Biochemist: The target is methylated-DNA--protein-cysteine methyltransferase from Oscillospiraceae: MEFHQKIYELVRRIPYGKVSSYGQLAVLAGRPGAARAVGHAMRVCRDPSIPCHRVVHQDGSTTASFDAIERHTQQRLLEAEGVLFSSDHKVIMSQFQWRPEIS

The starting nanobody, numbered sequentially along its chain, is: EVQLQASGGGLVQAGGSLRLSCAASGRTSRLYDTAWFRQAPGKEREFVTAINLRDGSTSYTDSVKGRFTISRDNAKNTVYLEMNSLKPEDTAVYYCATTIVAAGEYVDNEKLYLYWGQGTQVTVSS

Predicted complex (target, then binder):
Amino acid sequence: MEFHQKIYELVRRIPYGKVSSYGQLAVLAGRPGAARAVGHAMRVCRDPSIPCHRVVHQDGSTTASFDAIERHTQQRLLEAEGVLFSSDHKVIMSQFQWRPEIS
Amino acid sequence: EVQLQASGGGLVQAGGSLRLSCAASGRTSRLYDTAWFRQAPGKEREFVTAINLRDGSTSYTDSVKGRFTISRDNAKNTVYLEMNSLKPEDTAVYYCATTIVAAGEYVDNEKLYLYWGQGTQVTVSS
């Protein structure tokens, strides 16, 4: 299975109202430390059925790909799912980071 | 940036029909789900229907099933709402809204919709 396809399958598994990070996805894909390659897979994804808005940076900050559409787009989408943000626009990762059984 | 223009509203007698249009312009390539919401005077805005622009699948609130039909013309970036057998209870401002993510089973969550039209008035007299 190609690395990008493996990443997209993992992203589909992120539950509504939860988030993952580039680093977490790299670990789940069996390539710890490949966070930049995960970031590339997310940037080139053109399938809107993949919930790419549920992927944030490790510190909970939103990604540039959604903010290029309109400022705060990713935050708005995540807040609609019930995700909480701090005053500095970061996801409260301790509460909302996805915790799959296989980590 | 996406702009939505809702049109086609008007005054019609009970039992009549109207067709609403929602035309999208701007950066439309990422649009995924489009929905109609309506708001009657003094009431909260409520979900009416949605269509997935990719596969054409539809959802309807129970009170409009069998009477309303949502459809799409992706070449024109336009979504239509055909309303038949109209009742006075259908009187409302109708808003179209769209988003760039799959709403899935949450199509009725208005917060998922990023772009909203100005609305078009539908008035059904008895």

Structural biologist: All structures and binding effects here are predictions from modelled interfaces, not measurements.

Biochemist: Does binding get worse or better with L to Y at position 114 of the binder?

Structural biologist: Far worse, the prediction says. In CDR3, L114 rests against target L77 and makes a backbone hydrogen bond to target R76. Tyrosine leaves no reliable pose, perhaps because its ring is too bulky beside that helix.

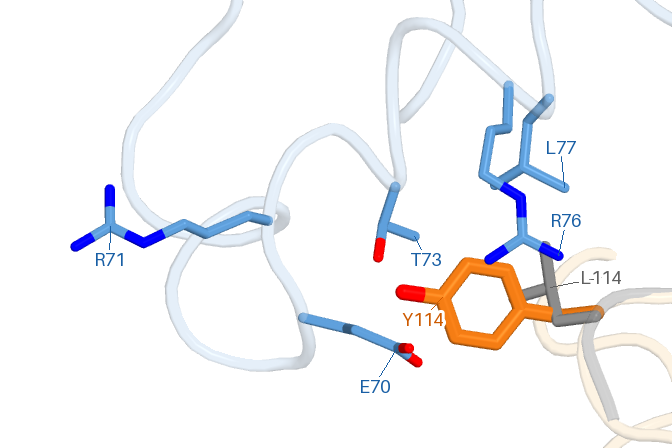
L to Y at position 114, overlaid on the earlier pose, with the old side chain gray, the new orange, and target T73, R76 and L77 blue. Only one of the repeated predictions is pictured each time, with dashes for its possible hydrogen bonds; the text follows the consensus of the predictions, so the two can differ.

Biochemist: Would I to F at position 100 plus V to Y at position 101 improve the working design?

Structural biologist: No, a large predicted setback. CDR3's I100 contacts target F66, while V101 meets target H53 and L77. With both aromatics, the binder cannot be placed confidently. Crowding is plausible, though either mutation could be responsible.

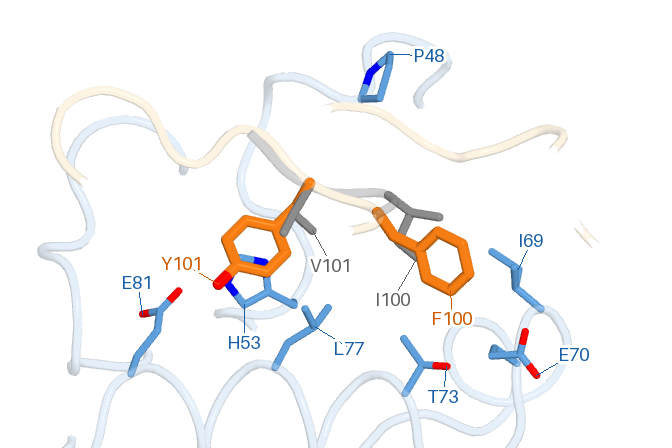
I to F at position 100 and V to Y at position 101, with target H53, I69 and L77.

Biochemist: Is R to Y at position 54 going to weaken binding?

Structural biologist: No, expected binding is about equal. This CDR2 residue trades a salt bridge with target D47 for packing against target P48. The working design keeps arginine.

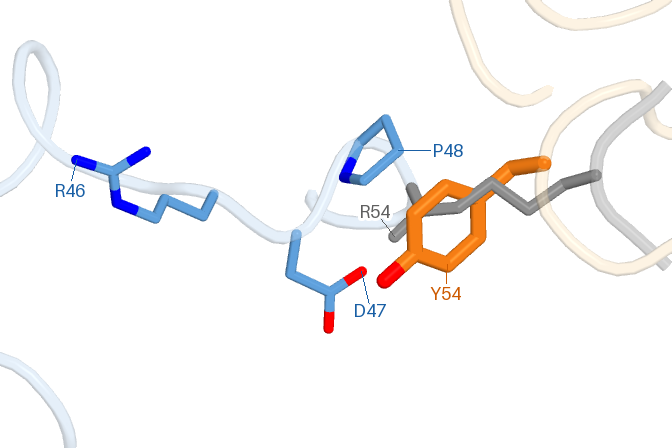
R to Y at position 54, with target R46, D47 and P48.

Biochemist: Is Y to F at position 106 with K to R at position 111 an improvement or a regression?

Structural biologist: A predicted regression. In CDR3, Y106 lies against target Y16 and K111 against target A80. Both mutations are conservative, yet the pose becomes uncertain, and I can't separate the lost hydroxyl from the larger charged group.

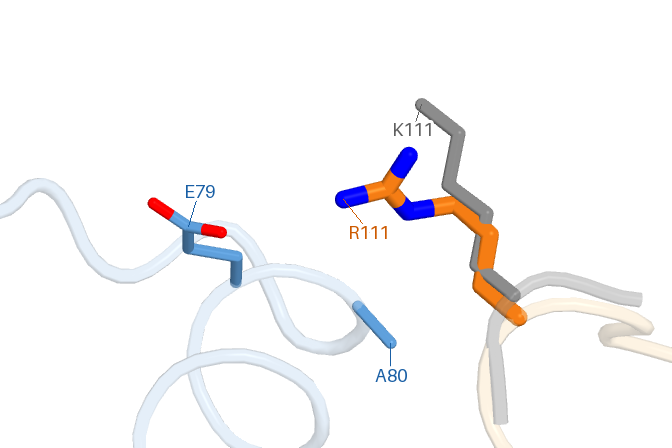
K to R at position 111, with target E79 and A80.

Biochemist: Is binding worse or better with R to W at position 54?

Structural biologist: Most likely neither, as modelled. Like tyrosine, tryptophan gives up the salt bridge to target D47 and leans on P48. The exchange seems roughly even, and it isn't kept.

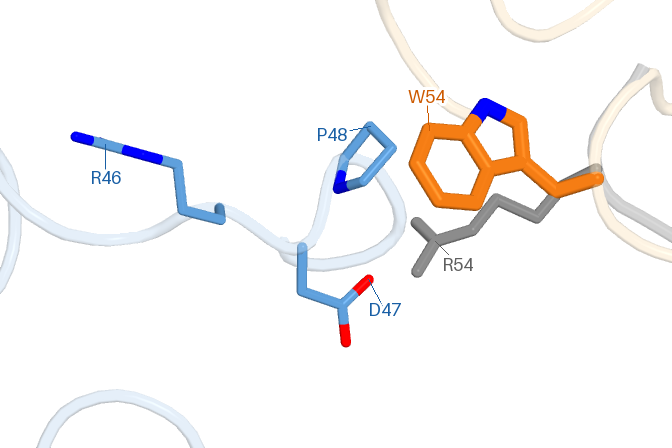
R to W at position 54, with target R46, D47 and P48.

Biochemist: Would T to W at position 99 and Y to R at position 106 help?

Structural biologist: No, a major computed setback. CDR3's T99 only grazes target L77, and Y106 packs against target Y16. No dependable pose remains. Tryptophan may not fit, or arginine may be a poor substitute for the ring.

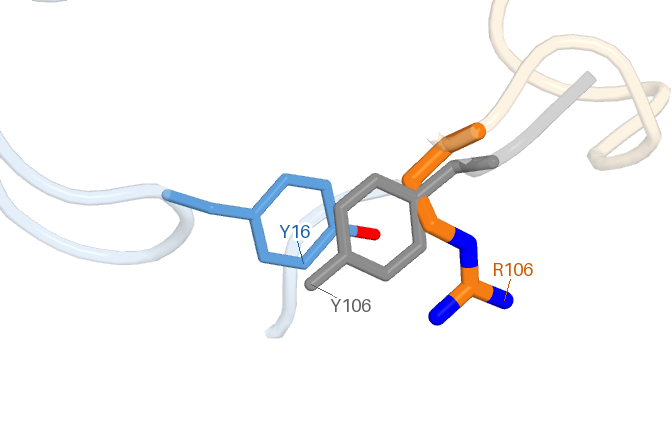
Y to R at position 106, with target Y16.

Biochemist: Will Y to N at position 113 make binding worse?

Structural biologist: Yes, much worse in the prediction, with no trustworthy pose. Y113 hardly reaches target R76, so its contacts don't explain this. Its ring might support the shape of CDR3.

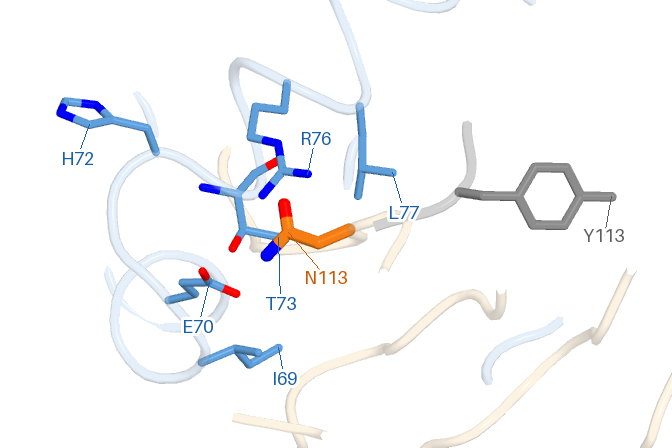
Y to N at position 113, overlaid on the earlier pose, with target T73, R76 and L77.

Biochemist: Is R to S at position 54 with E to K at position 105 a gain or a loss?

Structural biologist: A predicted gain, and both enter the working design. The salt bridge to target D47 disappears, S54 makes no lasting contact, and position 105 in CDR3 has none before or after. The contacts don't account for the gain, but that bridge appears dispensable.

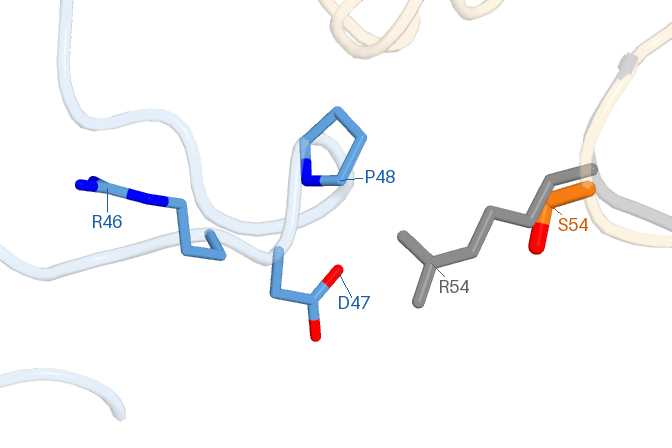
R to S at position 54, with target R46, D47 and P48.

Biochemist: Does binding get worse or better with Y to F at position 32 and Y to D at position 106?

Structural biologist: Far worse, by the computation. CDR1's Y32 sits against target P48 and S49, and Y106 against target Y16, but the variant has no convincing pose. I suspect replacing a packing ring with a short acid, although this step doesn't isolate it.

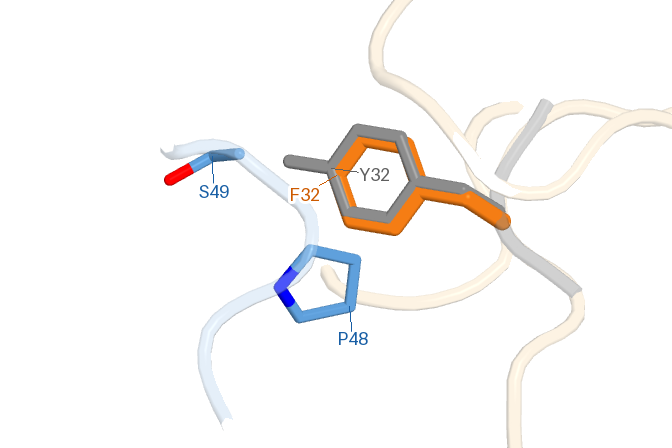
Y to F at position 32, with target P48 and S49.

Biochemist: Would R to Y at position 30 plus N to V at position 109 improve things?

Structural biologist: No, a severe predicted setback, leaving the pose unresolved. CDR1's R30 contacts target I69, while CDR3's N109 hydrogen-bonds to target Y16 and the backbone of A80. Valine's side chain cannot make those bonds, which may contribute.

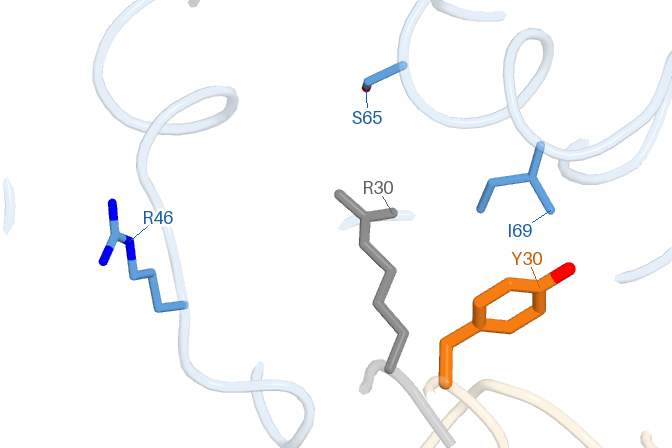
R to Y at position 30, with target R46, S65 and I69.

Biochemist: Is L to K at position 112 going to hurt binding?

Structural biologist: Yes, badly, according to the model. L112 in CDR3 covers target A80, and with lysine there is no reliable placement. Burying a charge against alanine's methyl group is probably costly.

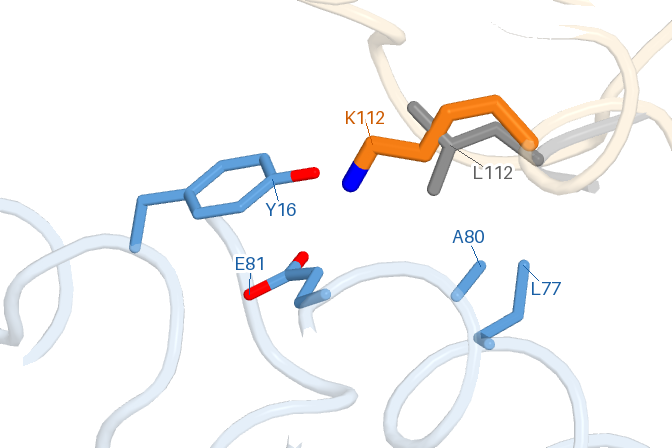
L to K at position 112, overlaid on the earlier pose, with target Y16, L77, A80 and E81.

Biochemist: Is Y to A at position 32 an improvement or a regression?

Structural biologist: A predicted improvement, and it carries forward. Tyrosine contacts target P48 and S49, whereas alanine keeps only P48. Binder E1 also comes near target E70, a normally unfavorable pairing of like charges. The gain isn't evident from these contacts, though a smaller residue may let the target loop settle more comfortably.

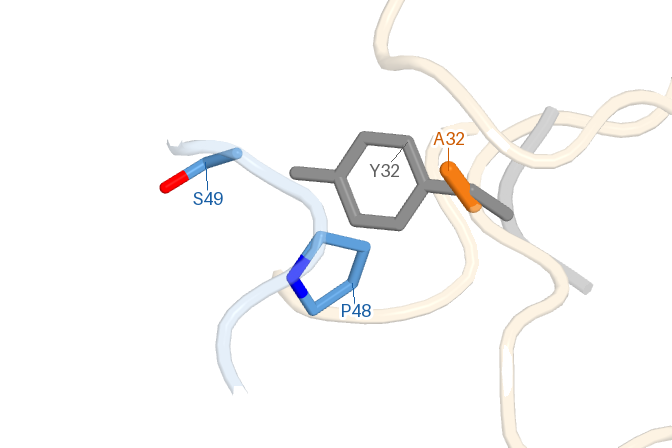
Y to A at position 32, with target P48 and S49.

Biochemist: Does A to P at position 102 make binding worse or better?

Structural biologist: Better, as predicted here, so proline stays. CDR3's A102 just brushes target P48 and S49, while proline packs along S49, I50 and P51. Its ring offers that loop more nonpolar surface and may also stiffen CDR3 in a suitable shape.

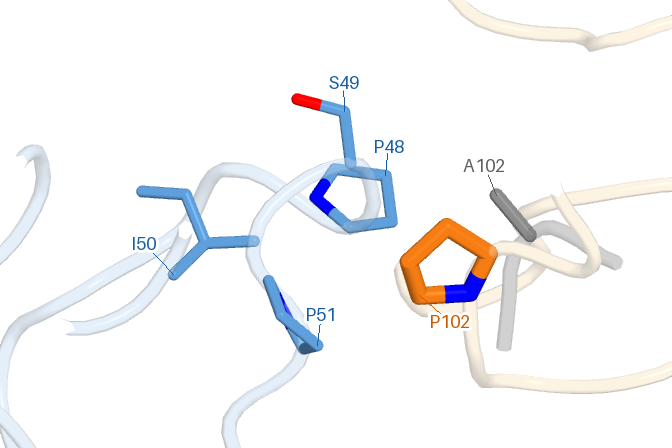
A to P at position 102, with target P48, S49, I50 and P51.

Biochemist: Would A to V at position 103 with Y to W at position 115 improve the working design?

Structural biologist: Yes, a computed improvement, and both CDR3 mutations are kept. Position 103 has no stable target contact either way. Y115 by now only skims target I69, whereas tryptophan packs against it. Meanwhile, binder R30 loses target I69 and binder I100 loses target L77. The broader ring plausibly suits isoleucine, but valine could contribute indirectly.

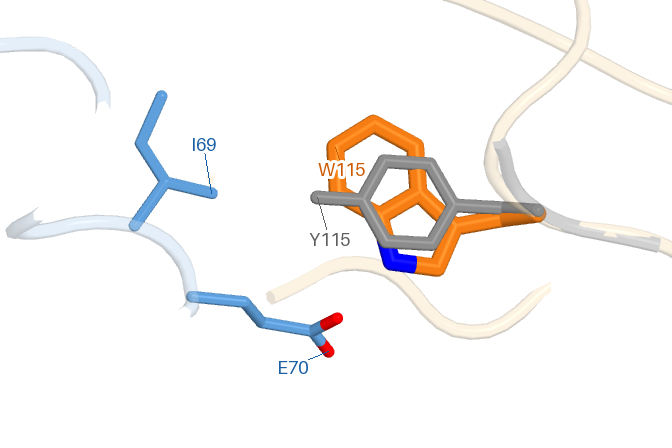
Y to W at position 115, with target I69 and E70.

Biochemist: Will T to V at position 99 plus L to F at position 112 bind worse?

Structural biologist: Yes, far worse is the expectation. T99 lightly touches target L77, and L112 rests on target A80. The variant has no credible pose. Phenylalanine could crowd the helix, or threonine's hydroxyl could matter within the binder.

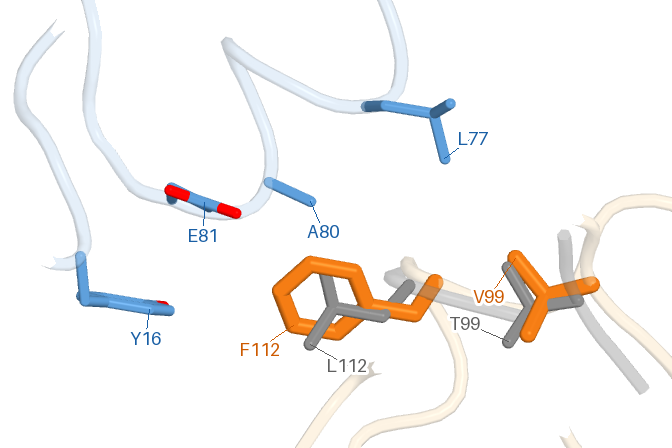
T to V at position 99 and L to F at position 112, with target Y16, L77, A80 and E81.

Biochemist: Is L to Y at position 112, alone, an improvement or a regression?

Structural biologist: A large predicted regression. Packing shifts from target A80 to Y16 and E81, with a hydrogen bond to E81, and binder Y113 gains a backbone hydrogen bond to target R76. However, binder N109 loses its bond to target Y16. The ring seems to disturb an arrangement worth more than the new contacts.

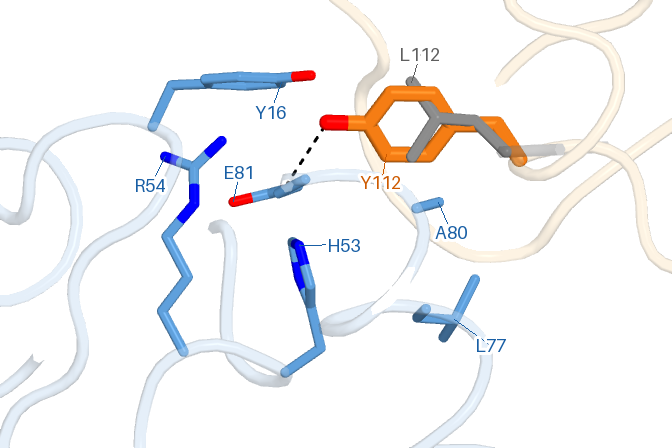
L to Y at position 112, with target Y16, L77, A80 and E81.

Biochemist: Does binding get worse or better with N to W at position 109?

Structural biologist: Worse, as modelled. The hydrogen bonds to target Y16 and A80 vanish, and tryptophan finds no steady partner. Binder E1 and R27 pick up contacts around target A68 and I69, but A32 loses target P48, and P102 loses target I50 and P51. This suggests that asparagine helps orient the whole binder.

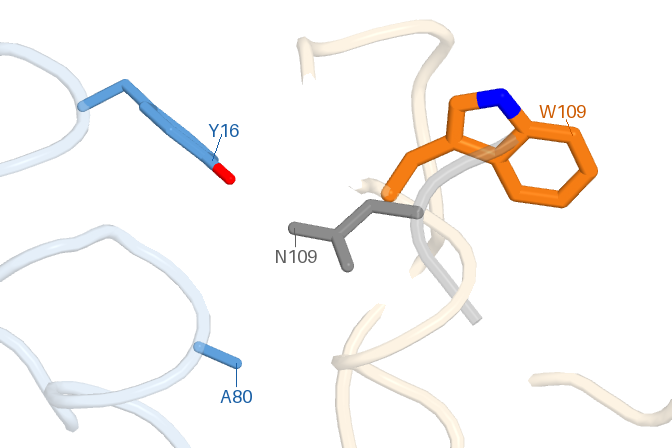
N to W at position 109, with target Y16 and A80.

Biochemist: Would D to N at position 55 be an upgrade?

Structural biologist: No, a lateral change in the prediction, so aspartate stays. Neither residue at this CDR2 position consistently contacts the target, which may be why removing the charge matters little.

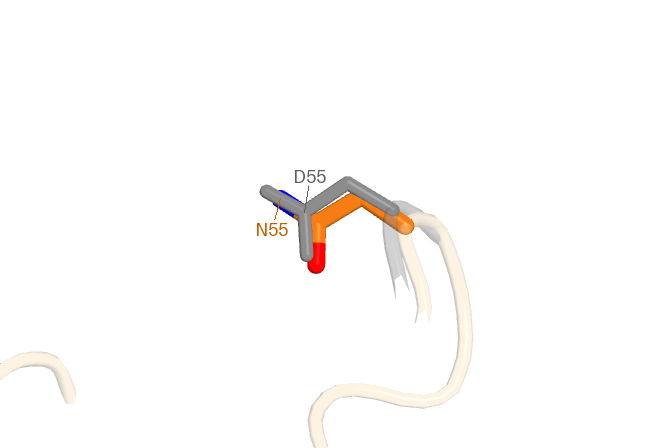
D to N at position 55, with no target residue close enough to draw.

Biochemist: Is A to Y at position 32 with N to R at position 109 going to bind worse?

Structural biologist: Yes, predicted binding is worse. Position 32 still contacts target P48, but arginine loses asparagine's bonds to target Y16 and A80. Again binder R27 gains target A68 and I69, while P102 leaves target I50 and P51. That resembles the tryptophan result at 109, though restoring Y32 may also cost something.

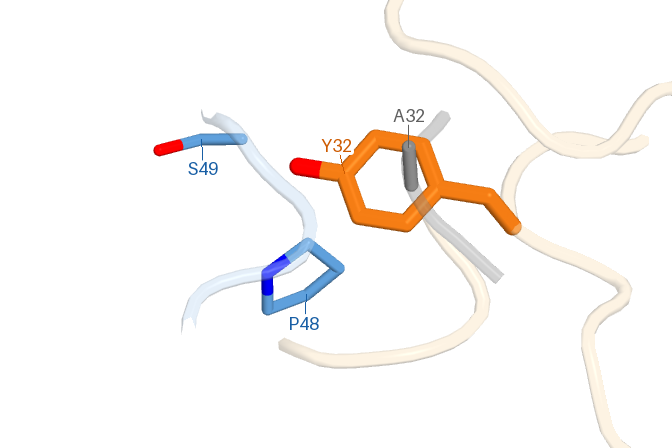
A to Y at position 32, with target P48 and S49.

Biochemist: Which design comes out best overall?

Structural biologist: The one carrying A32, S54, P102, V103, K105 and W115. It has a confidently modelled interface and is predicted to bind far better than the start: EVQLQASGGGLVQAGGSLRLSCAASGRTSRLADTAWFRQAPGKEREFVTAINLSDGSTSYTDSVKGRFTISRDNAKNTVYLEMNSLKPEDTAVYYCATTIVPVGKYVDNEKLYLWWGQGTQVTVSS

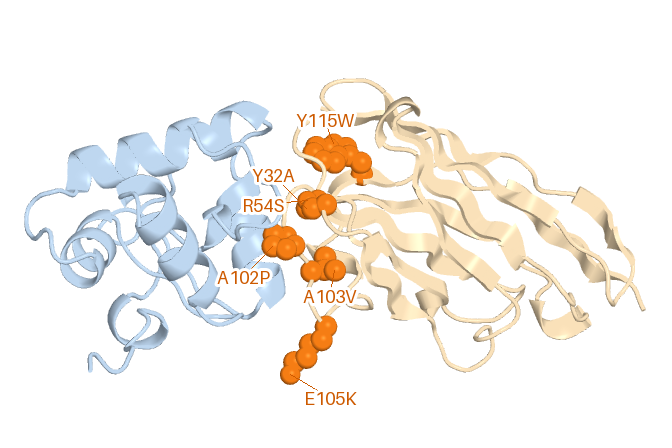
The final complex, with the target pale blue, the binder pale orange and side chains that differ from the start as orange spheres.

Biochemist: What does this target want from a binder?

Structural biologist: The predictions favor a largely nonpolar interface carried by CDR3. Aliphatic side chains meet the target's helices: I100 on target F66, V101 on target H53 and L77, L112 on target A80, and L114 on target L77. Binder Y106 offers a ring to target Y16, K111 lies against target A80, and the small amide of N109 hydrogen-bonds to both those target residues.

They also favor a small residue at binder position 32 and proline at 102, facing the target loop from P48 to P51. Tryptophan at 115 appears to suit target I69, though it arrives paired with V103, just as S54 arrives with K105.

They argue against swapping those aliphatic residues for aromatics, putting lysine at 112, or giving up Y106, N109 or Y113, although the evidence at 100, 101 and 106 comes only from paired mutations. A salt bridge to target D47 looks optional, and extra contacts seem a poor trade if they disturb the fit around target Y16 and A80.